# Fitting a minibinder to a DUF6173 family protein

The surface we are looking at belongs to a DUF6173 family protein from Paracoccus. It runs from an N-terminal loop onto a helix, where small alanines lie among acidic and hydrophobic side chains. A 91-residue minibinder covers it with two helices.

The target sequence: MPAISPDKAICAEAEQAAMLYAAEEVFNHILGRVKAFQAQLPEDHELGLQLADMGAGQALHVRGMSYKNPNIIEFSGMLNGAQQVLIIQHISQLSFLLIAVPPPADQKPYRIGFGADL

The starting binder: NNKMKKMMLMMLIMMYMMLEMKYVKKFEKAKAKLLKLRAKRARGGGGGEGGEEIEKKIRKILNKIYRIYKKWQAASEILYKLIMKLKKLMQ

Every structure and outcome here is computed, so statements about binding are predictions rather than measurements. Replacements are always in the binder, and each variant is built on, and compared with, the best design so far.

## R38K and R59Y

We begin with two arginines: R38 in helix 1 forms a salt bridge with target E13, while R59 in helix 2 bridges to target E24 and rests on Y21. Against the target, the R38K and R59Y form is predicted to perform on a par with the start, which we keep. Lysine preserves the first bridge, and tyrosine retains only the Y21 contact, suggesting that the E24 bridge is dispensable.

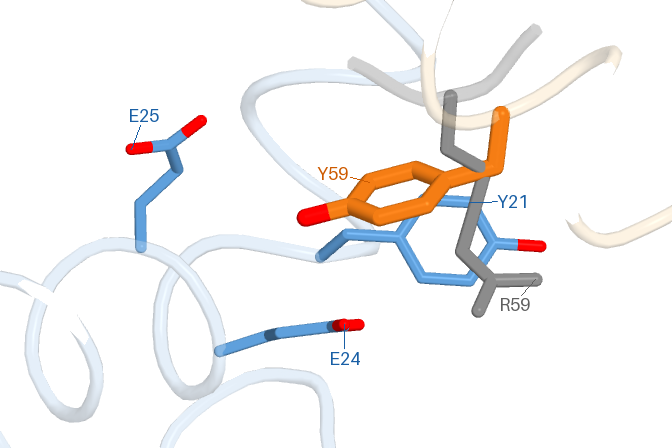
R59Y near target Y21, E24 and E25, with the old side chain gray, the new one orange and target residues blue. Each close-up shows one of several predicted models, with close polar atoms joined by dashes; a bond that most other predictions lack is treated as absent in the text.

## V24I and F27W

In helix 1, V24 touches target I4, and F27 lies against target P6, D7, I10 and C11. Per the model, binding after V24I and F27W drops sharply, and we discard the pair. No reliable bound structure emerges. Both side chains grow, so crowding is plausible, but we cannot blame either individually.

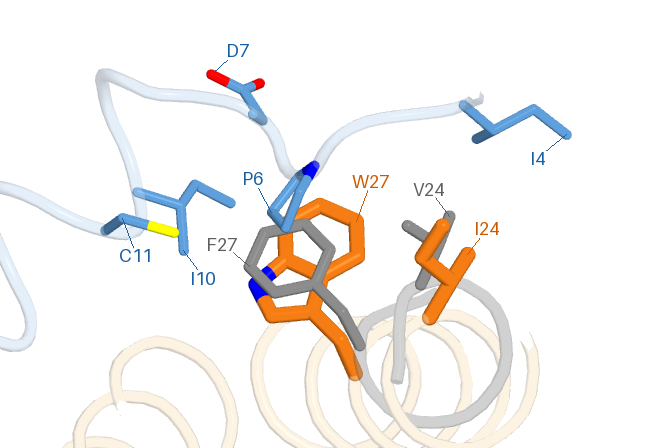
V24I and F27W with target I4, P6, D7, I10 and C11.

## N63F

N63 in helix 2 only grazes target A18 and E25. With N63F, the predicted interaction is reinforced, and we carry it forward. The ring settles against target A17, A18, Y21 and E25. Alanines leave room above a helix, and phenylalanine probably fills it, burying nonpolar surface beside the tyrosine.

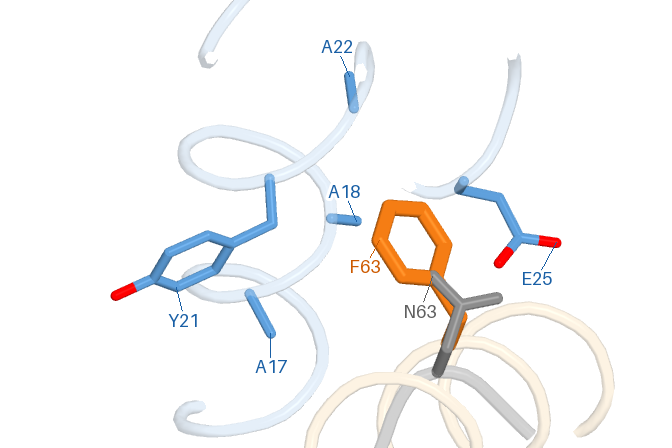
N63F among target A17, A18, Y21, A22 and E25.

## E20L and K26Q

Neither E20 nor K26, both in helix 1, makes lasting contact with the target. The E20L and K26Q form is expected to perform about as well as the best design so far, and is set aside. L20 reaches target P2, while Q26 stays unengaged. That touch near the chain's end apparently adds little.

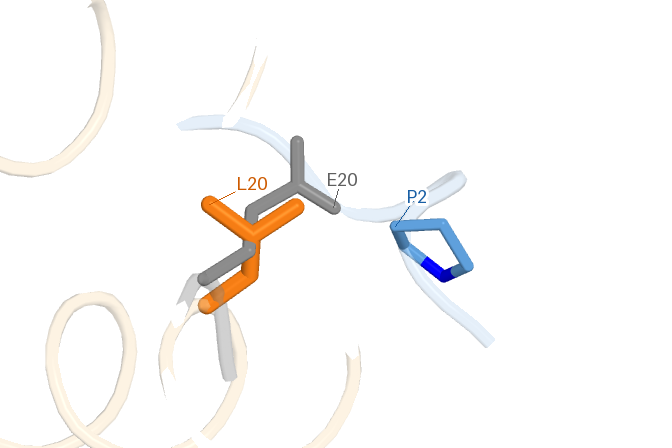
E20L beside target P2.

## M17E

M17, earlier in helix 1, also has no stable target partner. Modelled binding after M17E moves neither up nor down, so methionine stays. The glutamate finds no partner either, which probably explains the indifference.

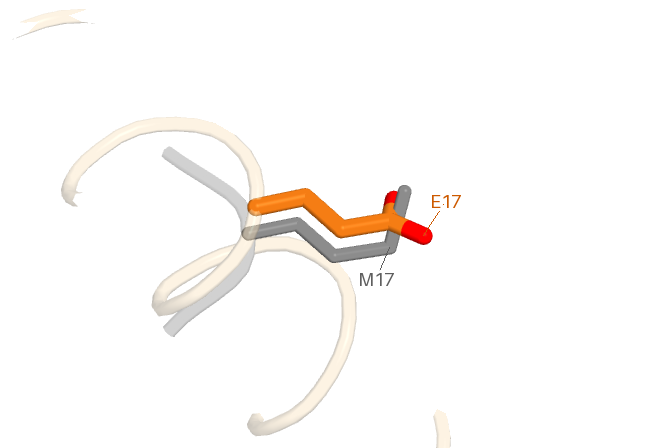
M17E, with no target residue close enough to be drawn.

## E20L

Now the unengaged E20 is replaced on its own. E20L leaves the predicted interaction essentially undisturbed, and we do not adopt it here. Leucine brushes target I4, and binder L34 picks up target I10, apparently to little effect.

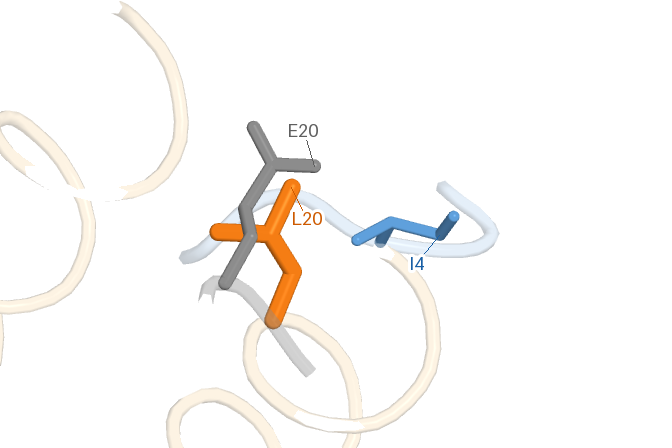
E20L beside target I4.

## Y66N

Y66 in helix 2 covers target A14, E15 and A18. The Y66N form is predicted to outperform the best design so far, and takes its place. Asparagine keeps A14 and A18 but lets go of E15, so the contacts alone do not explain the gain. Perhaps a smaller side chain lets the helices sit together more comfortably.

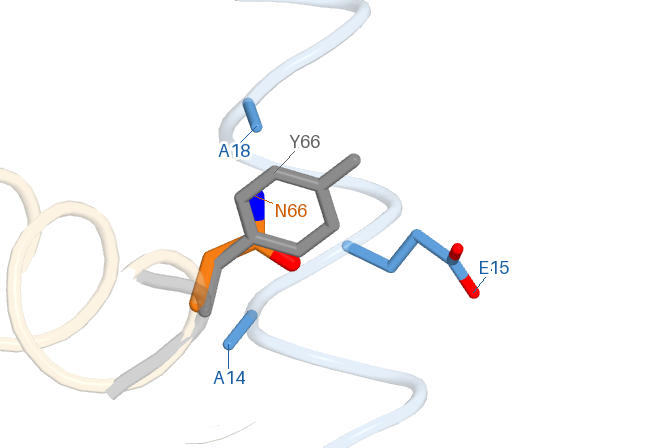
Y66N facing target A14, E15 and A18.

## F63I

We return to F63, resting on target A17, A18, Y21 and E25. In the model, binding after F63I falls steeply, so phenylalanine stays. Isoleucine holds only E25, although binder N66 gains target E15. Hydrophobicity alone seems insufficient: the shorter, branched side chain, like the original asparagine, probably cannot cover what the ring covers.

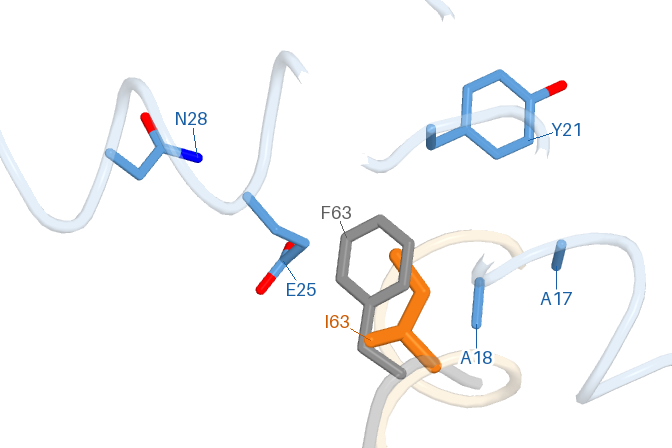
F63I with target A17, A18, Y21, E25 and N28.

## I65Q

I65 in helix 2 leans on target I10 and A14. Under I65Q, the computed interaction holds steady, and we retain isoleucine. Glutamine only skims those residues, while binder V24 gains target S5 and binder L34 gains target I10. These contacts may compensate, or position 65 may simply contribute little.

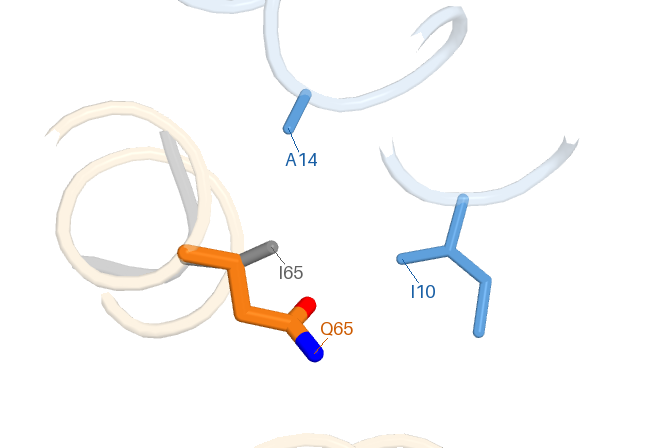
I65Q beside target I10 and A14.

## L34I and R67H

L34 in helix 1 lightly touches target I10, and R67 in helix 2 forms a salt bridge with target E25. The L34I and R67H form performs comparably in the prediction, and is not kept. I34 loses touch with the target, while H67 hydrogen-bonds to E25. A polar partner may be enough for that glutamate.

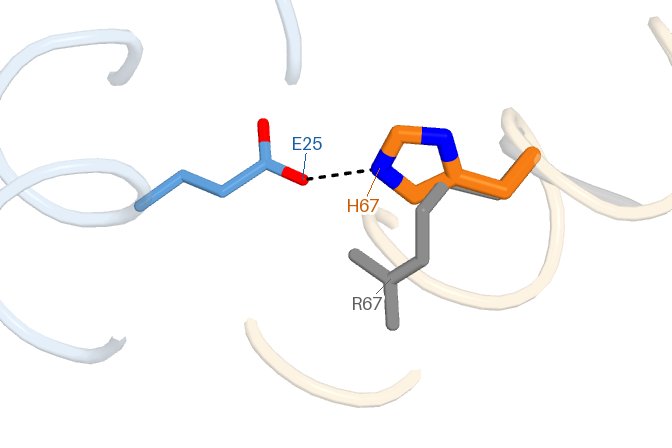
R67H beside target E25.

## L62F

L62 in helix 2 sits against target E13, A14 and A17. Predicted binding after L62F stays level, so we keep leucine. The ring meets the same residues, suggesting that this spot accepts extra bulk without rewarding it.

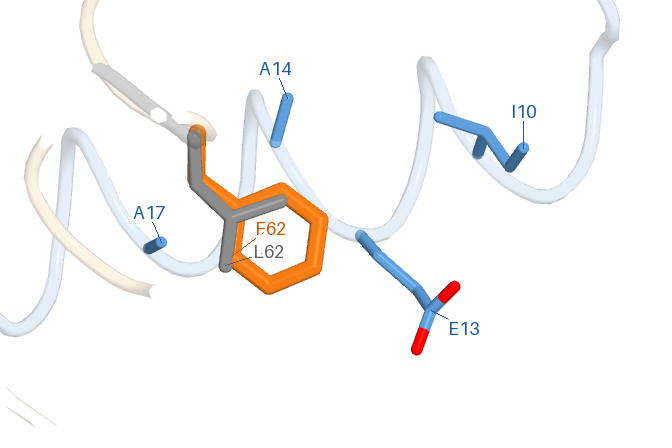
L62F with target I10, E13, A14 and A17.

## W72M

Further along helix 2, W72 lies on target S5 and P6. W72M leaves the modelled interaction about as strong as before, and tryptophan remains. Methionine just brushes target I4. Binder V24, F27 and Y69 lose target I4, I10 and P6 respectively, while binder L34 gains I10. The contacts do not explain why these losses cost so little.

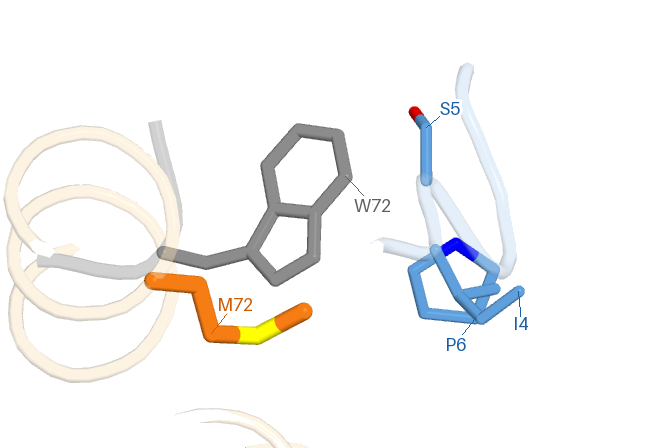
W72M near target I4, S5 and P6.

## E20L and F27I

Here E20, which lacks a steady partner, changes along with F27, which spans target P6, D7, I10 and C11. The E20L and F27I form is predicted to beat the best design so far, and both replacements go forward.

L20 grazes target I4, and I27 retains only P6. Binder K31 and I65 come off target I10, but binder M21 gains target P2, and binder V24 gains target A3 and S5. A smaller residue at 27 may let the target's loop settle along helix 1. E20L alone was neutral in an earlier design, which points toward F27I, but without testing F27I alone we cannot separate them.

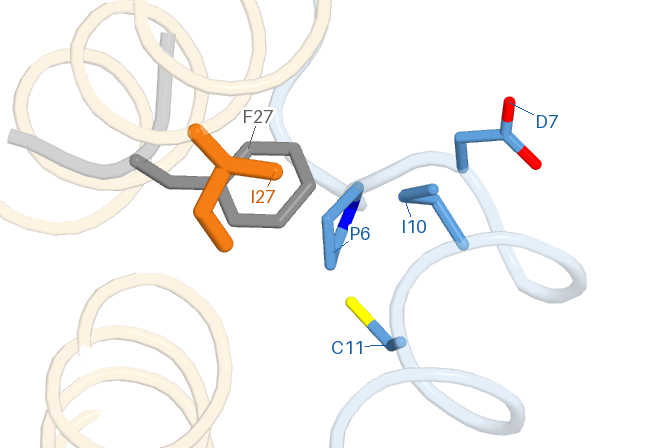
F27I with target P6, D7, I10 and C11.

## K56F

K56 in helix 2 makes glancing contact with target E24 and Y67. With K56F, the predicted interaction is undermined, so lysine stays. The ring merely skims target E24 and N28. We have probably given up a useful positive charge near an acidic patch for very little burial.

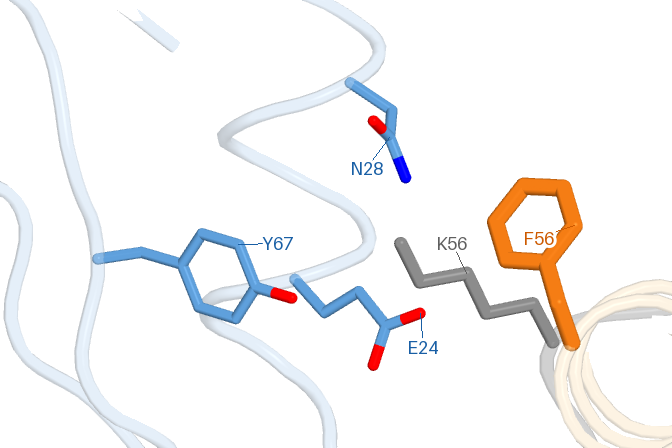
K56F near target E24, N28 and Y67.

## K31R and L62V

K31 in helix 1 forms a salt bridge with target D7, and L62 covers target E13, A14 and A17. The K31R and L62V form is predicted to perform far worse than the best design so far, and we drop it. The model cannot place this binder with confidence. Valine may be too short for a spot that accepts leucine and phenylalanine, or arginine may fit poorly at D7. The pair leaves that open.

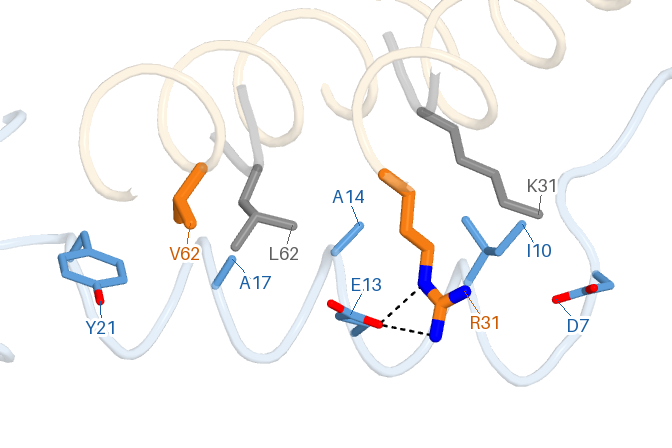
K31R and L62V with target D7, I10, E13, A14, A17 and Y21.

## I65L and Q73N

In helix 2, I65 now rests on target A14, and Q73 grazes target E15. Computed binding after I65L and Q73N barely moves, and neither is kept. L65 extends to target I10 and C11, and binder I27 gains C11. However, N73 disengages, and binder K70 loses its salt bridge with target E15. Gains and losses may cancel.

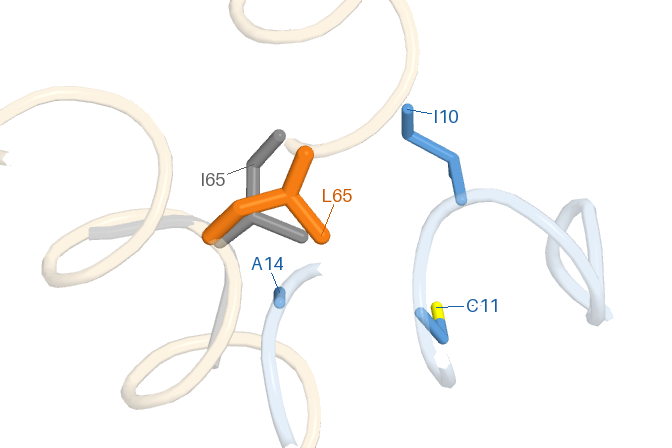
I65L beside target I10, C11 and A14.

## What this target wants

The best design overall carries E20L, F27I, N63F and Y66N. It is predicted to bind far better than the start, with a confidently modelled interface.

Its sequence: NNKMKKMMLMMLIMMYMMLLMKYVKKIEKAKAKLLKLRAKRARGGGGGEGGEEIEKKIRKILFKINRIYKKWQAASEILYKLIMKLKKLMQ

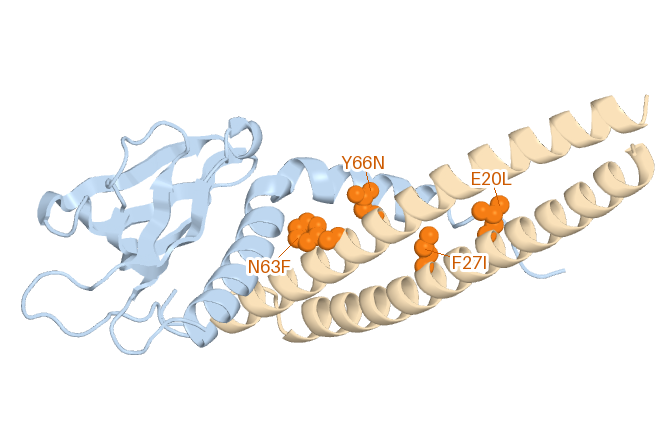
The final complex, with the target pale blue, the binder pale orange and side chains that differ from the start as orange spheres.

On the target's helix, the predictions favor an aromatic ring at binder position 63, over target A18 and Y21, and compact asparagine rather than tyrosine at 66. Leucine or phenylalanine suits 62, against target A14 and A17, while 65 is permissive.

Along the target's loop, they favor modest hydrophobic side chains: binder M21, V24 and I27, the last introduced together with L20. Binder Y69 and W72 also cover target P6, and W72 hydrogen-bonds to the backbone of target I4, though methionine is tolerated at 72.

Around this core, binder K31, R38, R59, R67 and K70 pair with target D7, E13, E24, E25 and E15, respectively. Some of these bridges appear expendable, yet the nearby binder position 56 prefers lysine to phenylalanine.

The predictions argue against isoleucine at 63, against enlarging 24 and 27 together, and against combining K31R with L62V. Overall, they favor matching each side chain's size to the room the target offers.